User: The target is a bacterial 4a-hydroxytetrahydrobiopterin dehydratase: MAWDQTPERWVREFQFDDFRAAMAFLNRVADVAEELGHHPEIFNVYGRVRLTLTTHDAGNVVTEKDHRLAAAIDALLED
The starting antibody Fv is: VH: QVQLVQSGAEVKKPGASVKVSCKAFGYDLLIKYVHWVRQAPGQGLEWVGWILPLLGLTNYAQKFQGRVTMTRDTSISTAYMELSRLRSDDTAVYYCARLGFRRPERNIWGQGTMVTVSS VL: DIQMTQSPSSVSASVGDRVTIACRASESISSFLNWYQQRPGKAPQLLIYAASKLQSGVPSRFSGSGSGTDFTLTINSLQPEDFATYYCQQGLNLPFTFGGGTKLEIK

Structure prediction before any mutation:
Amino acid sequence: MAWDQTPERWVREFQFDDFRAAMAFLNRVADVAEELGHHPEIFNVYGRVRLTLTTHDAGNVVTEKDHRLAAAIDALLED
Amino acid sequence: QVQLVQSGAEVKKPGASVKVSCKAFGYDLLIKYVHWVRQAPGQGLEWVGWILPLLGLTNYAQKFQGRVTMTRDTSISTAYMELSRLRSDDTAVYYCARLGFRRPERNIWGQGTMVTVSS
Amino acid sequence: DIQMTQSPSSVSASVGDRVTIACRASESISSFLNWYQQRPGKAPQLLIYAASKLQSGVPSRFSGSGSGTDFTLTINSLQPEDFATYYCQQGLNLPFTFGGGTKLEIK
């Protein structure tokens, strides 16, 4: 699945088999976000996850920090 | 064809460091996590950590924090793992591998690099 | 960390036998369980992924089952080339963790 991209935000939805799988993915996203020093907005219900990437202190627009975070998140799933 | 090719066997003394290389063929190393896993003689497998070469981003198992450094050279499609302050119980075969969260059928392993730590 | 407990640690069997190897996770890993075969001096090779799915090129005498915490690898009609060590591995959470291995010796 590709990111839905606007100048203000990148959004991607993910579907997992159950809540535990969704939380495992989110824990890996958290590890990546901490290493990068840049964090996504996270929405989760059951196996559904929506990640929204934006740079709040740049006026809620997409920056290179969001591109780096997106690449790291994509790599988690595409192996 | 897709493969990971590692550097040759190393013999080291306690206290030294070792740097193992892992070169990727047939895919873009930059955009895939490279995992490192080791196996002591006659023992099971132990995860060491990962690097995402595009970003130089790393994550290490707690046991190796402070002694392991994972790097890459993107110009030659190569990842590295360096382990410092070697002890005899670091004697193991060190594997690089592509290990997927959701697509484990695409996993590939390097051939392994034997690192022997002895006086 | 998710602990993976594998049993037995070794088994001796004859060609043609049915062998079953068990793997238990310390918490549910859903179906995120892989089985590897490792021949002496070689890297692990994936046999089964997602608990029950055969990797391309793996003989149909290999099968896997289970979900949650309890998993099994079964080899029907054991062949001489099946002499190896078998590992389960959970692929749900980091650090990835492996069972202690089952060494299969052919009588």
Where do they meet?

Reply: Mainly on target helices spanning R20 to L36 and R68 to E78, plus loop residues F16, D18 and D79. All structures here are models, and the binding outcomes are computed from them, not measured. H: and L: mark the antibody's heavy and light chains, each numbered sequentially; target residues have no prefix. Each candidate is compared with the parent, the best design so far.

User: What about H:L52->V with L:N93->D? H:L52, in CDR-H2, rests against A72 and A75, while L:N93, in CDR-L3, grazes A24 and R28.

Reply: The predicted effect is negative. The valine only skims A75, and the aspartate brushes N27. A shorter side chain probably covers the alanines poorly, though either mutation could contribute.

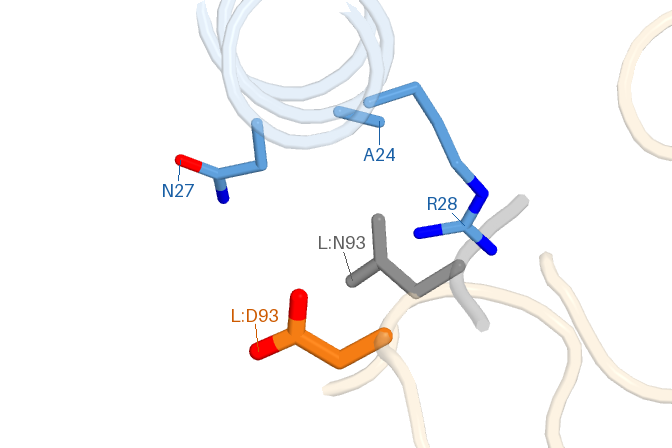
L:N93->D near A24, N27 and R28, with the old side chain gray, the new one orange and target residues blue. In every panel, a dashed line is a polar contact in that particular model; some don't hold up in repeat predictions, and the text doesn't count them.

User: And H:L55->D? This CDR-H2 leucine lies against R68 and A72.

Reply: Its predicted effect is negative. Aspartate forms a salt bridge with R68 but leaves A72, suggesting the charge pair does not repay the lost nonpolar packing here.

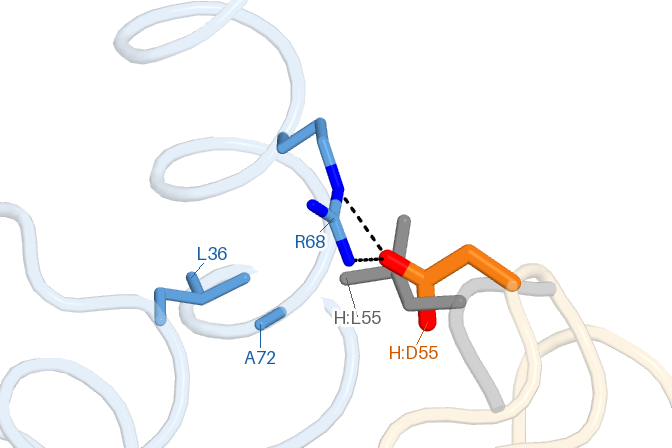
H:L55->D beside L36, R68 and A72.

User: What does H:L52->W do at the contact with A72 and A75?

Reply: The prediction is negative. Tryptophan keeps both and adds A71, but H:W50 loses V32 and L:L94 loses R28. Its bulk may unsettle packing elsewhere.

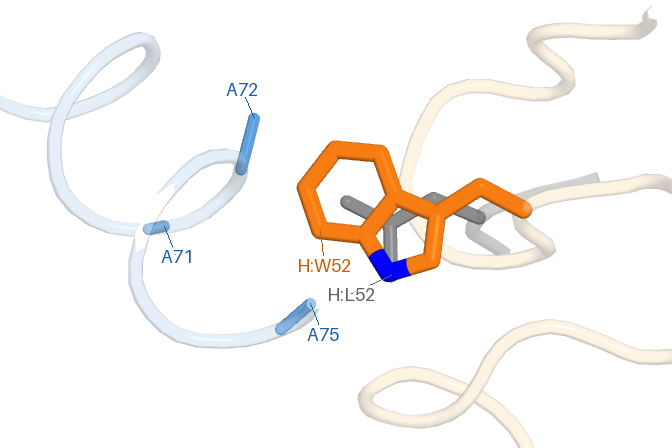
H:L52->W with A71, A72 and A75.

User: Consider H:L57->I with L:L94->Y. The first leucine touches V32, E35 and L36, the second R28.

Reply: The predicted effect is positive, and this candidate becomes the parent. Both positions keep their partners, while L:F96 loosens from R28. Isoleucine may fit the helix better, or tyrosine's ring may suit arginine, but their contributions cannot be separated.

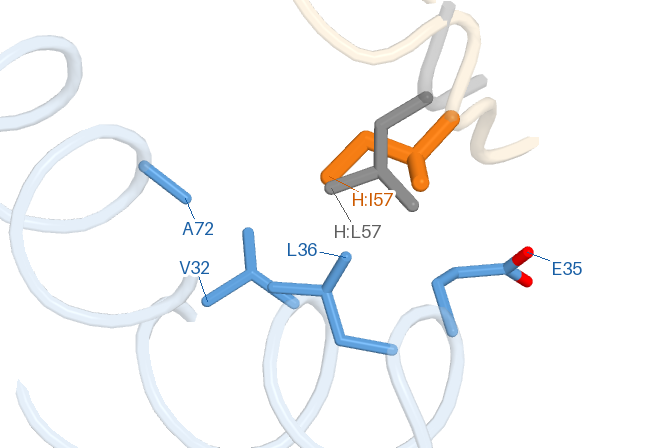
H:L57->I among V32, E35, L36 and A72.

User: How about H:L55->R with H:L99->Q? H:L55 now contacts L36, R68 and A72, and H:L99, in CDR-H3, just reaches D79.

Reply: The predicted effect is strongly negative. The antibody shifts: H:R55 meets E35, with a backbone hydrogen bond, H:Q99 has no stable partner, and H:Y33 leaves A72, A75 and L76. Repulsion from R68 and added polarity at H:99 are both possible causes.

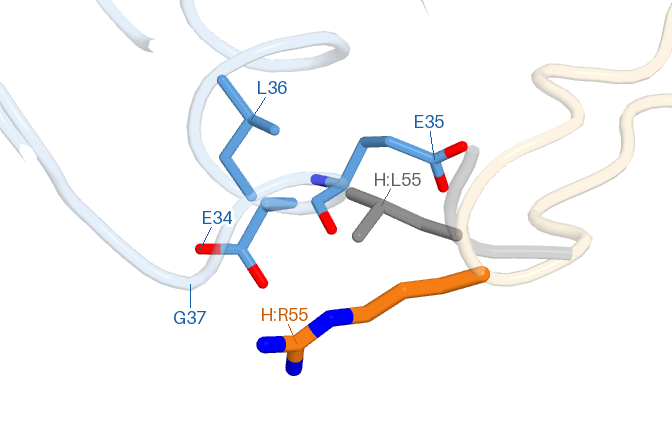
H:L55->R near E34, E35, L36 and G37, with the old binder overlaid on the new pose.

User: And H:L99->N alone, replacing that light touch on D79?

Reply: This too is strongly negative in the prediction. The antibody sits differently, with asparagine grazing E78. Leucine's scant target contact does not explain this; it may support the loop's shape.

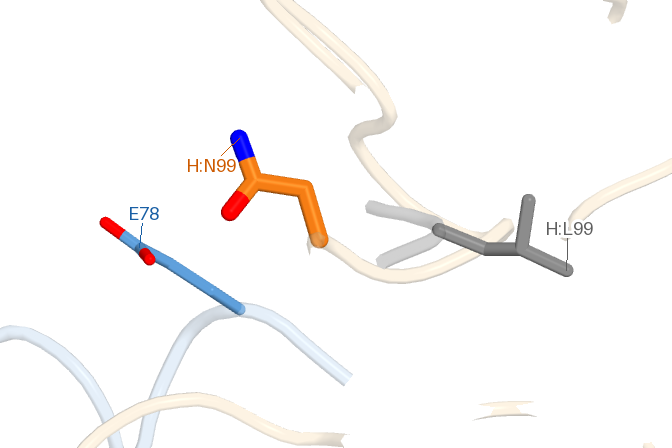
H:L99->N near E78, with the old binder overlaid on the new pose.

User: What of H:R102->N? This CDR-H3 arginine lies against F16 and L77, and its backbone hydrogen-bonds to that of D79.

Reply: The predicted effect is neutral, so the parent stays. Asparagine loses F16, keeps the other contacts and bonds to L77's backbone. The positive charge appears dispensable.

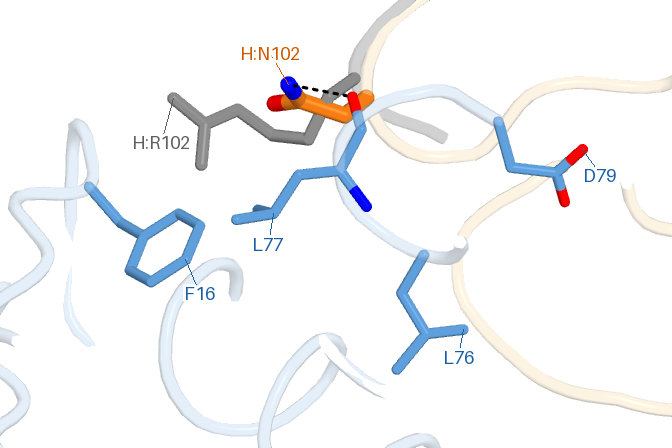
H:R102->N with F16, L76, L77 and D79.

User: And H:I31->K in CDR-H1, where isoleucine hardly reaches A75?

Reply: The predicted effect is positive, and the mutation joins the parent. Lysine also only skims A75, so contacts do not explain the gain. It may suit solvent exposure or the target's acidic end.

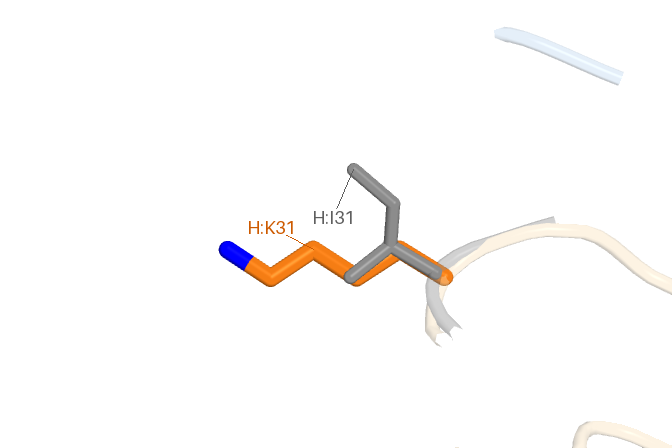
H:I31->K, with no target residue close enough to draw.

User: Consider H:Y33->S with L:Y94->L. H:Y33, in CDR-H1, covers V32, A75, L76 and D79 and bonds to A72's backbone; L:Y94 leans on R28.

Reply: Together they have a negative predicted effect. Serine hydrogen-bonds to D79 but gives up the ring's packing, while leucine retains R28. Less nonpolar cover at H:33 may be the cost, though L:94 changes too.

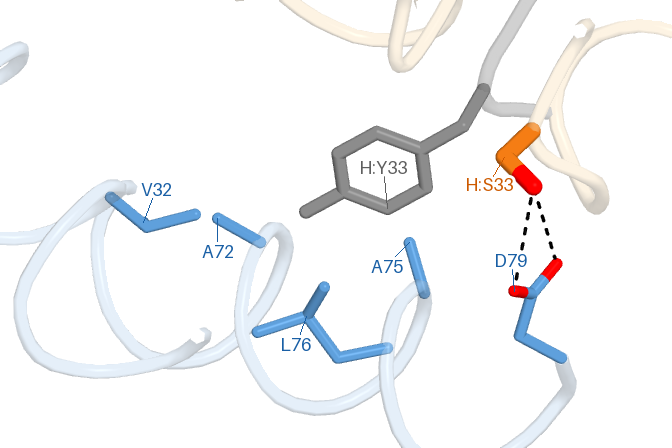
H:Y33->S among V32, A72, A75, L76 and D79.

User: What about H:F101->V with L:F32->Y? H:F101 contacts F16, A24, F25 and R28 and pairs backbones with D79. L:F32, in CDR-L1, touches A21.

Reply: A large negative effect is predicted. Tyrosine keeps A21, but valine merely brushes D79. Removing the ring from the largely hydrophobic patch around F25 is the likelier cause, though it is not isolated.

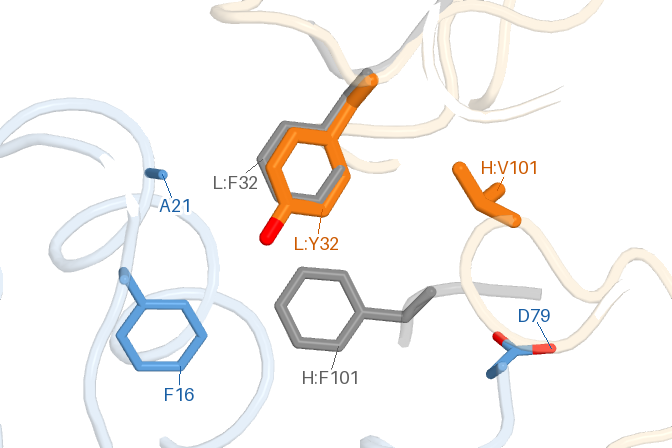
H:F101->V and L:F32->Y near F16, A21 and D79, with the old binder overlaid on the new pose.

User: And L:G91->A, whose backbone hydrogen-bonds to R28?

Reply: The prediction is essentially unchanged, and glycine stays. The bond survives while nearby contacts rearrange, so there seems to be room for a methyl group.

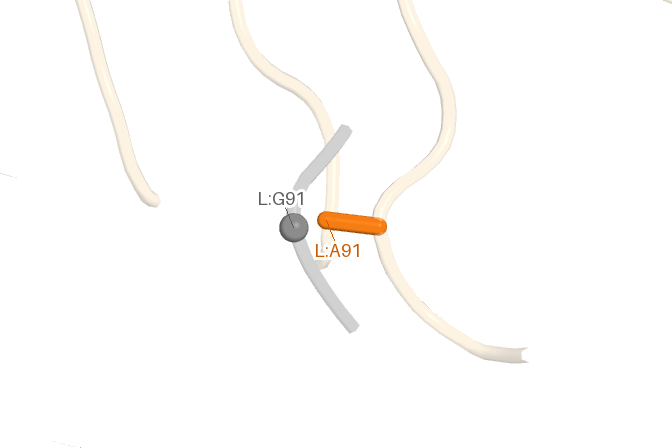
L:G91->A, with no target residue close enough to draw.

User: How do L:L92->G and L:Y94->F fare? L:L92 rests on R20 and A24 and bonds to R28 through its backbone; L:Y94 also meets R28.

Reply: Their predicted effect is strongly negative. Glycine only grazes A24 and R28, while phenylalanine keeps R28 and adds D31. Glycine may both remove packing and loosen CDR-L3, although the lost hydroxyl could matter too.

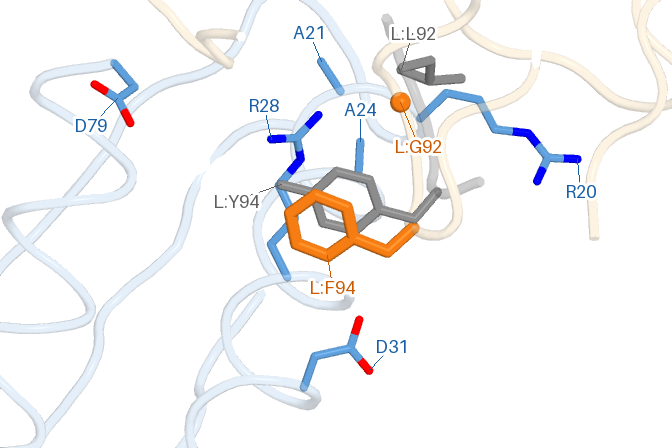
L:L92->G and L:Y94->F with R20, A24, R28 and D31.

User: What about L:N93->Y? The asparagine lightly touches A24, N27 and R28.

Reply: The predicted effect is neutral, leaving the parent in place. Tyrosine settles against A24, but L:S30 loses its hydrogen bond to D18, perhaps an even trade.

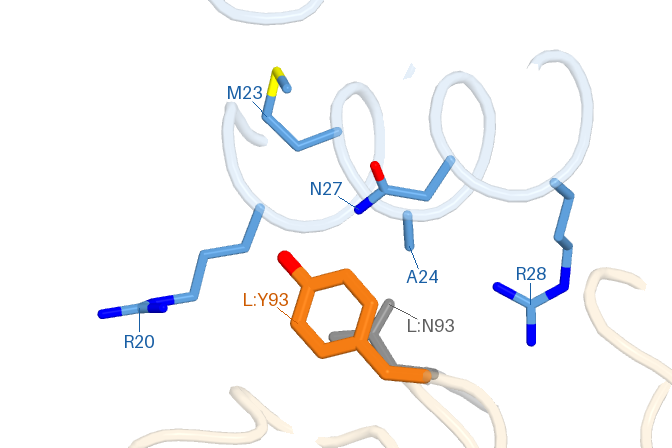
L:N93->Y near R20, M23, A24, N27 and R28.

User: And H:Y33->H with L:Y94->W? The first tyrosine contacts V32, A72, A75, L76 and D79, the second R28.

Reply: The prediction is negative. Histidine bonds to D79 but loses V32 and A72. Tryptophan adds D31 and L76, while H:N59 loses its bond to D31. Polarity at H:33 or crowding at L:94 could be responsible.

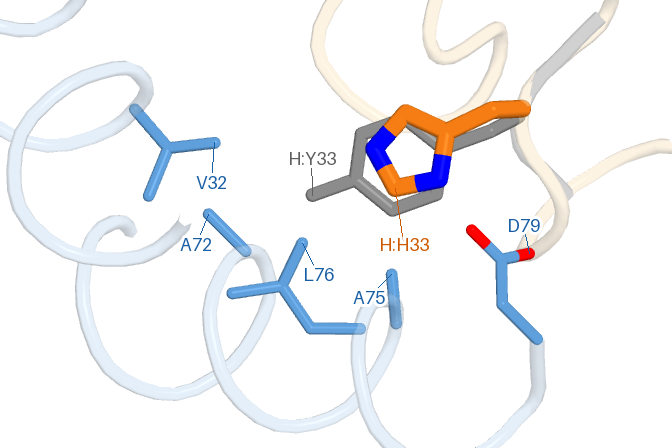
H:Y33->H among V32, A72, A75, L76 and D79.

User: Consider H:L55->D with H:R102->L. The leucine touches L36, R68 and A72; the arginine touches F16, L77 and D79's backbone.

Reply: The pair is predicted to be neutral and is not kept. Aspartate retains L36 and forms a salt bridge with R68, while leucine preserves the arginine's contacts. H:L102 may offset a cost from H:D55, but the parent also differs from the one that received H:L55->D alone.

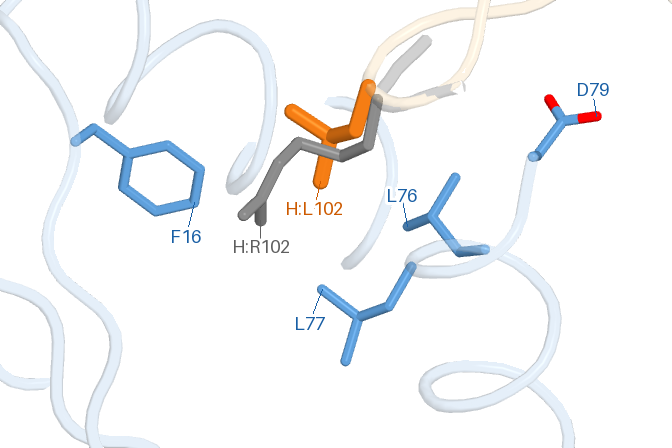
H:R102->L with F16, L76, L77 and D79.

User: What about H:Y33->I with L:F96->L? The tyrosine still contacts V32, A72, A75, L76 and D79, and L:F96 skims R28.

Reply: The predicted effect is positive, making this the parent. Isoleucine rests on L76 and D79, and leucine still only skims R28. New hydrogen bonds join H:H35 to D79 and L:Y94 to R28. Smaller hydrophobic side chains may let these neighbors settle, though neither mutation can take sole credit.

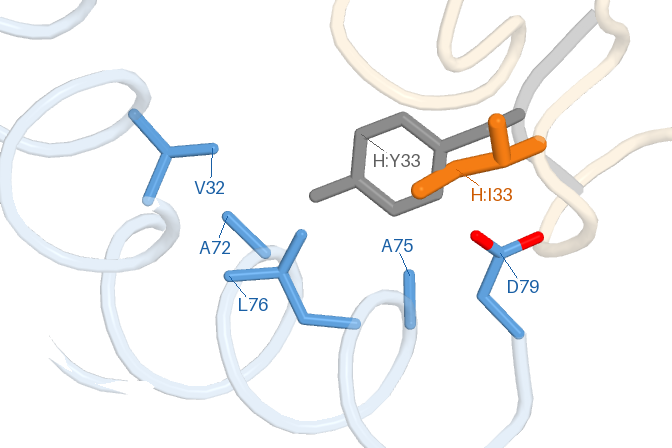
H:Y33->I among V32, A72, A75, L76 and D79.

User: And H:I33->F, at that contact with L76 and D79?

Reply: The predicted effect is neutral, so isoleucine stays. The ring adds A75, but those new hydrogen bonds disappear, possibly canceling the gain.

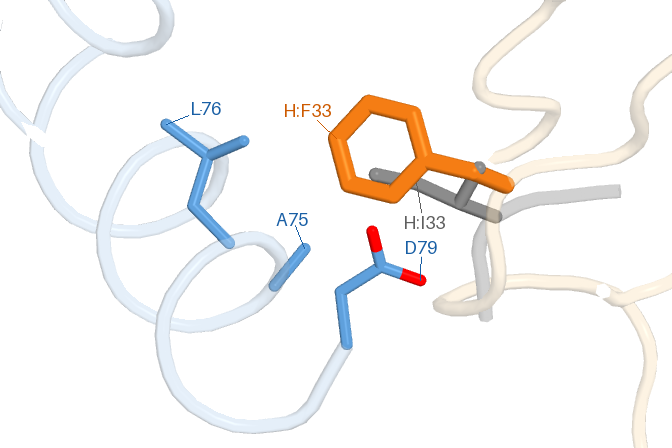
H:I33->F beside A75, L76 and D79.

User: Which candidate is best overall?

Reply: The one carrying H:I31->K, H:Y33->I, H:L57->I, L:L94->Y and L:F96->L. Relative to the start, the predicted effect is strongly positive, and the interface is modeled with confidence.
Its sequence is: VH: QVQLVQSGAEVKKPGASVKVSCKAFGYDLLKKIVHWVRQAPGQGLEWVGWILPLLGITNYAQKFQGRVTMTRDTSISTAYMELSRLRSDDTAVYYCARLGFRRPERNIWGQGTMVTVSS VL: DIQMTQSPSSVSASVGDRVTIACRASESISSFLNWYQQRPGKAPQLLIYAASKLQSGVPSRFSGSGSGTDFTLTINSLQPEDFATYYCQQGLNYPLTFGGGTKLEIK

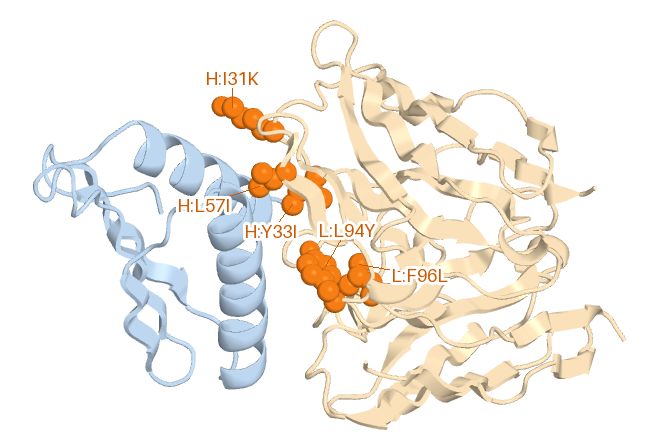
The whole final complex, with the target pale blue, the binder pale orange and side chains that differ from the start as orange spheres.

User: What does this target want from a binder?

Reply: The predictions favor fitted hydrophobic side chains along the helices: H:I33 on L76, H:W50 and H:I57 on V32, and H:L52 and H:L55 around A72. Phenylalanine serves about equally at H:33. They also favor a ring at H:101 against F25 and leucine at L:92 against A24, though that evidence comes from paired mutations.

Polar contacts surround this core. R28 bonds to L:Y94 and the CDR-L3 backbone, D79 to H:H35 and the CDR-H3 backbone, and E78 forms salt bridges with H:R103 and H:R106. Lysine is preferred to isoleucine at H:31, while H:102, L:91 and L:93 tolerate some change.

The predictions argue against polar residues at H:99 and tryptophan at H:52. Less certainly, they discourage charge at H:55, serine or histidine at H:33, and shrinking H:52, H:101 or L:92.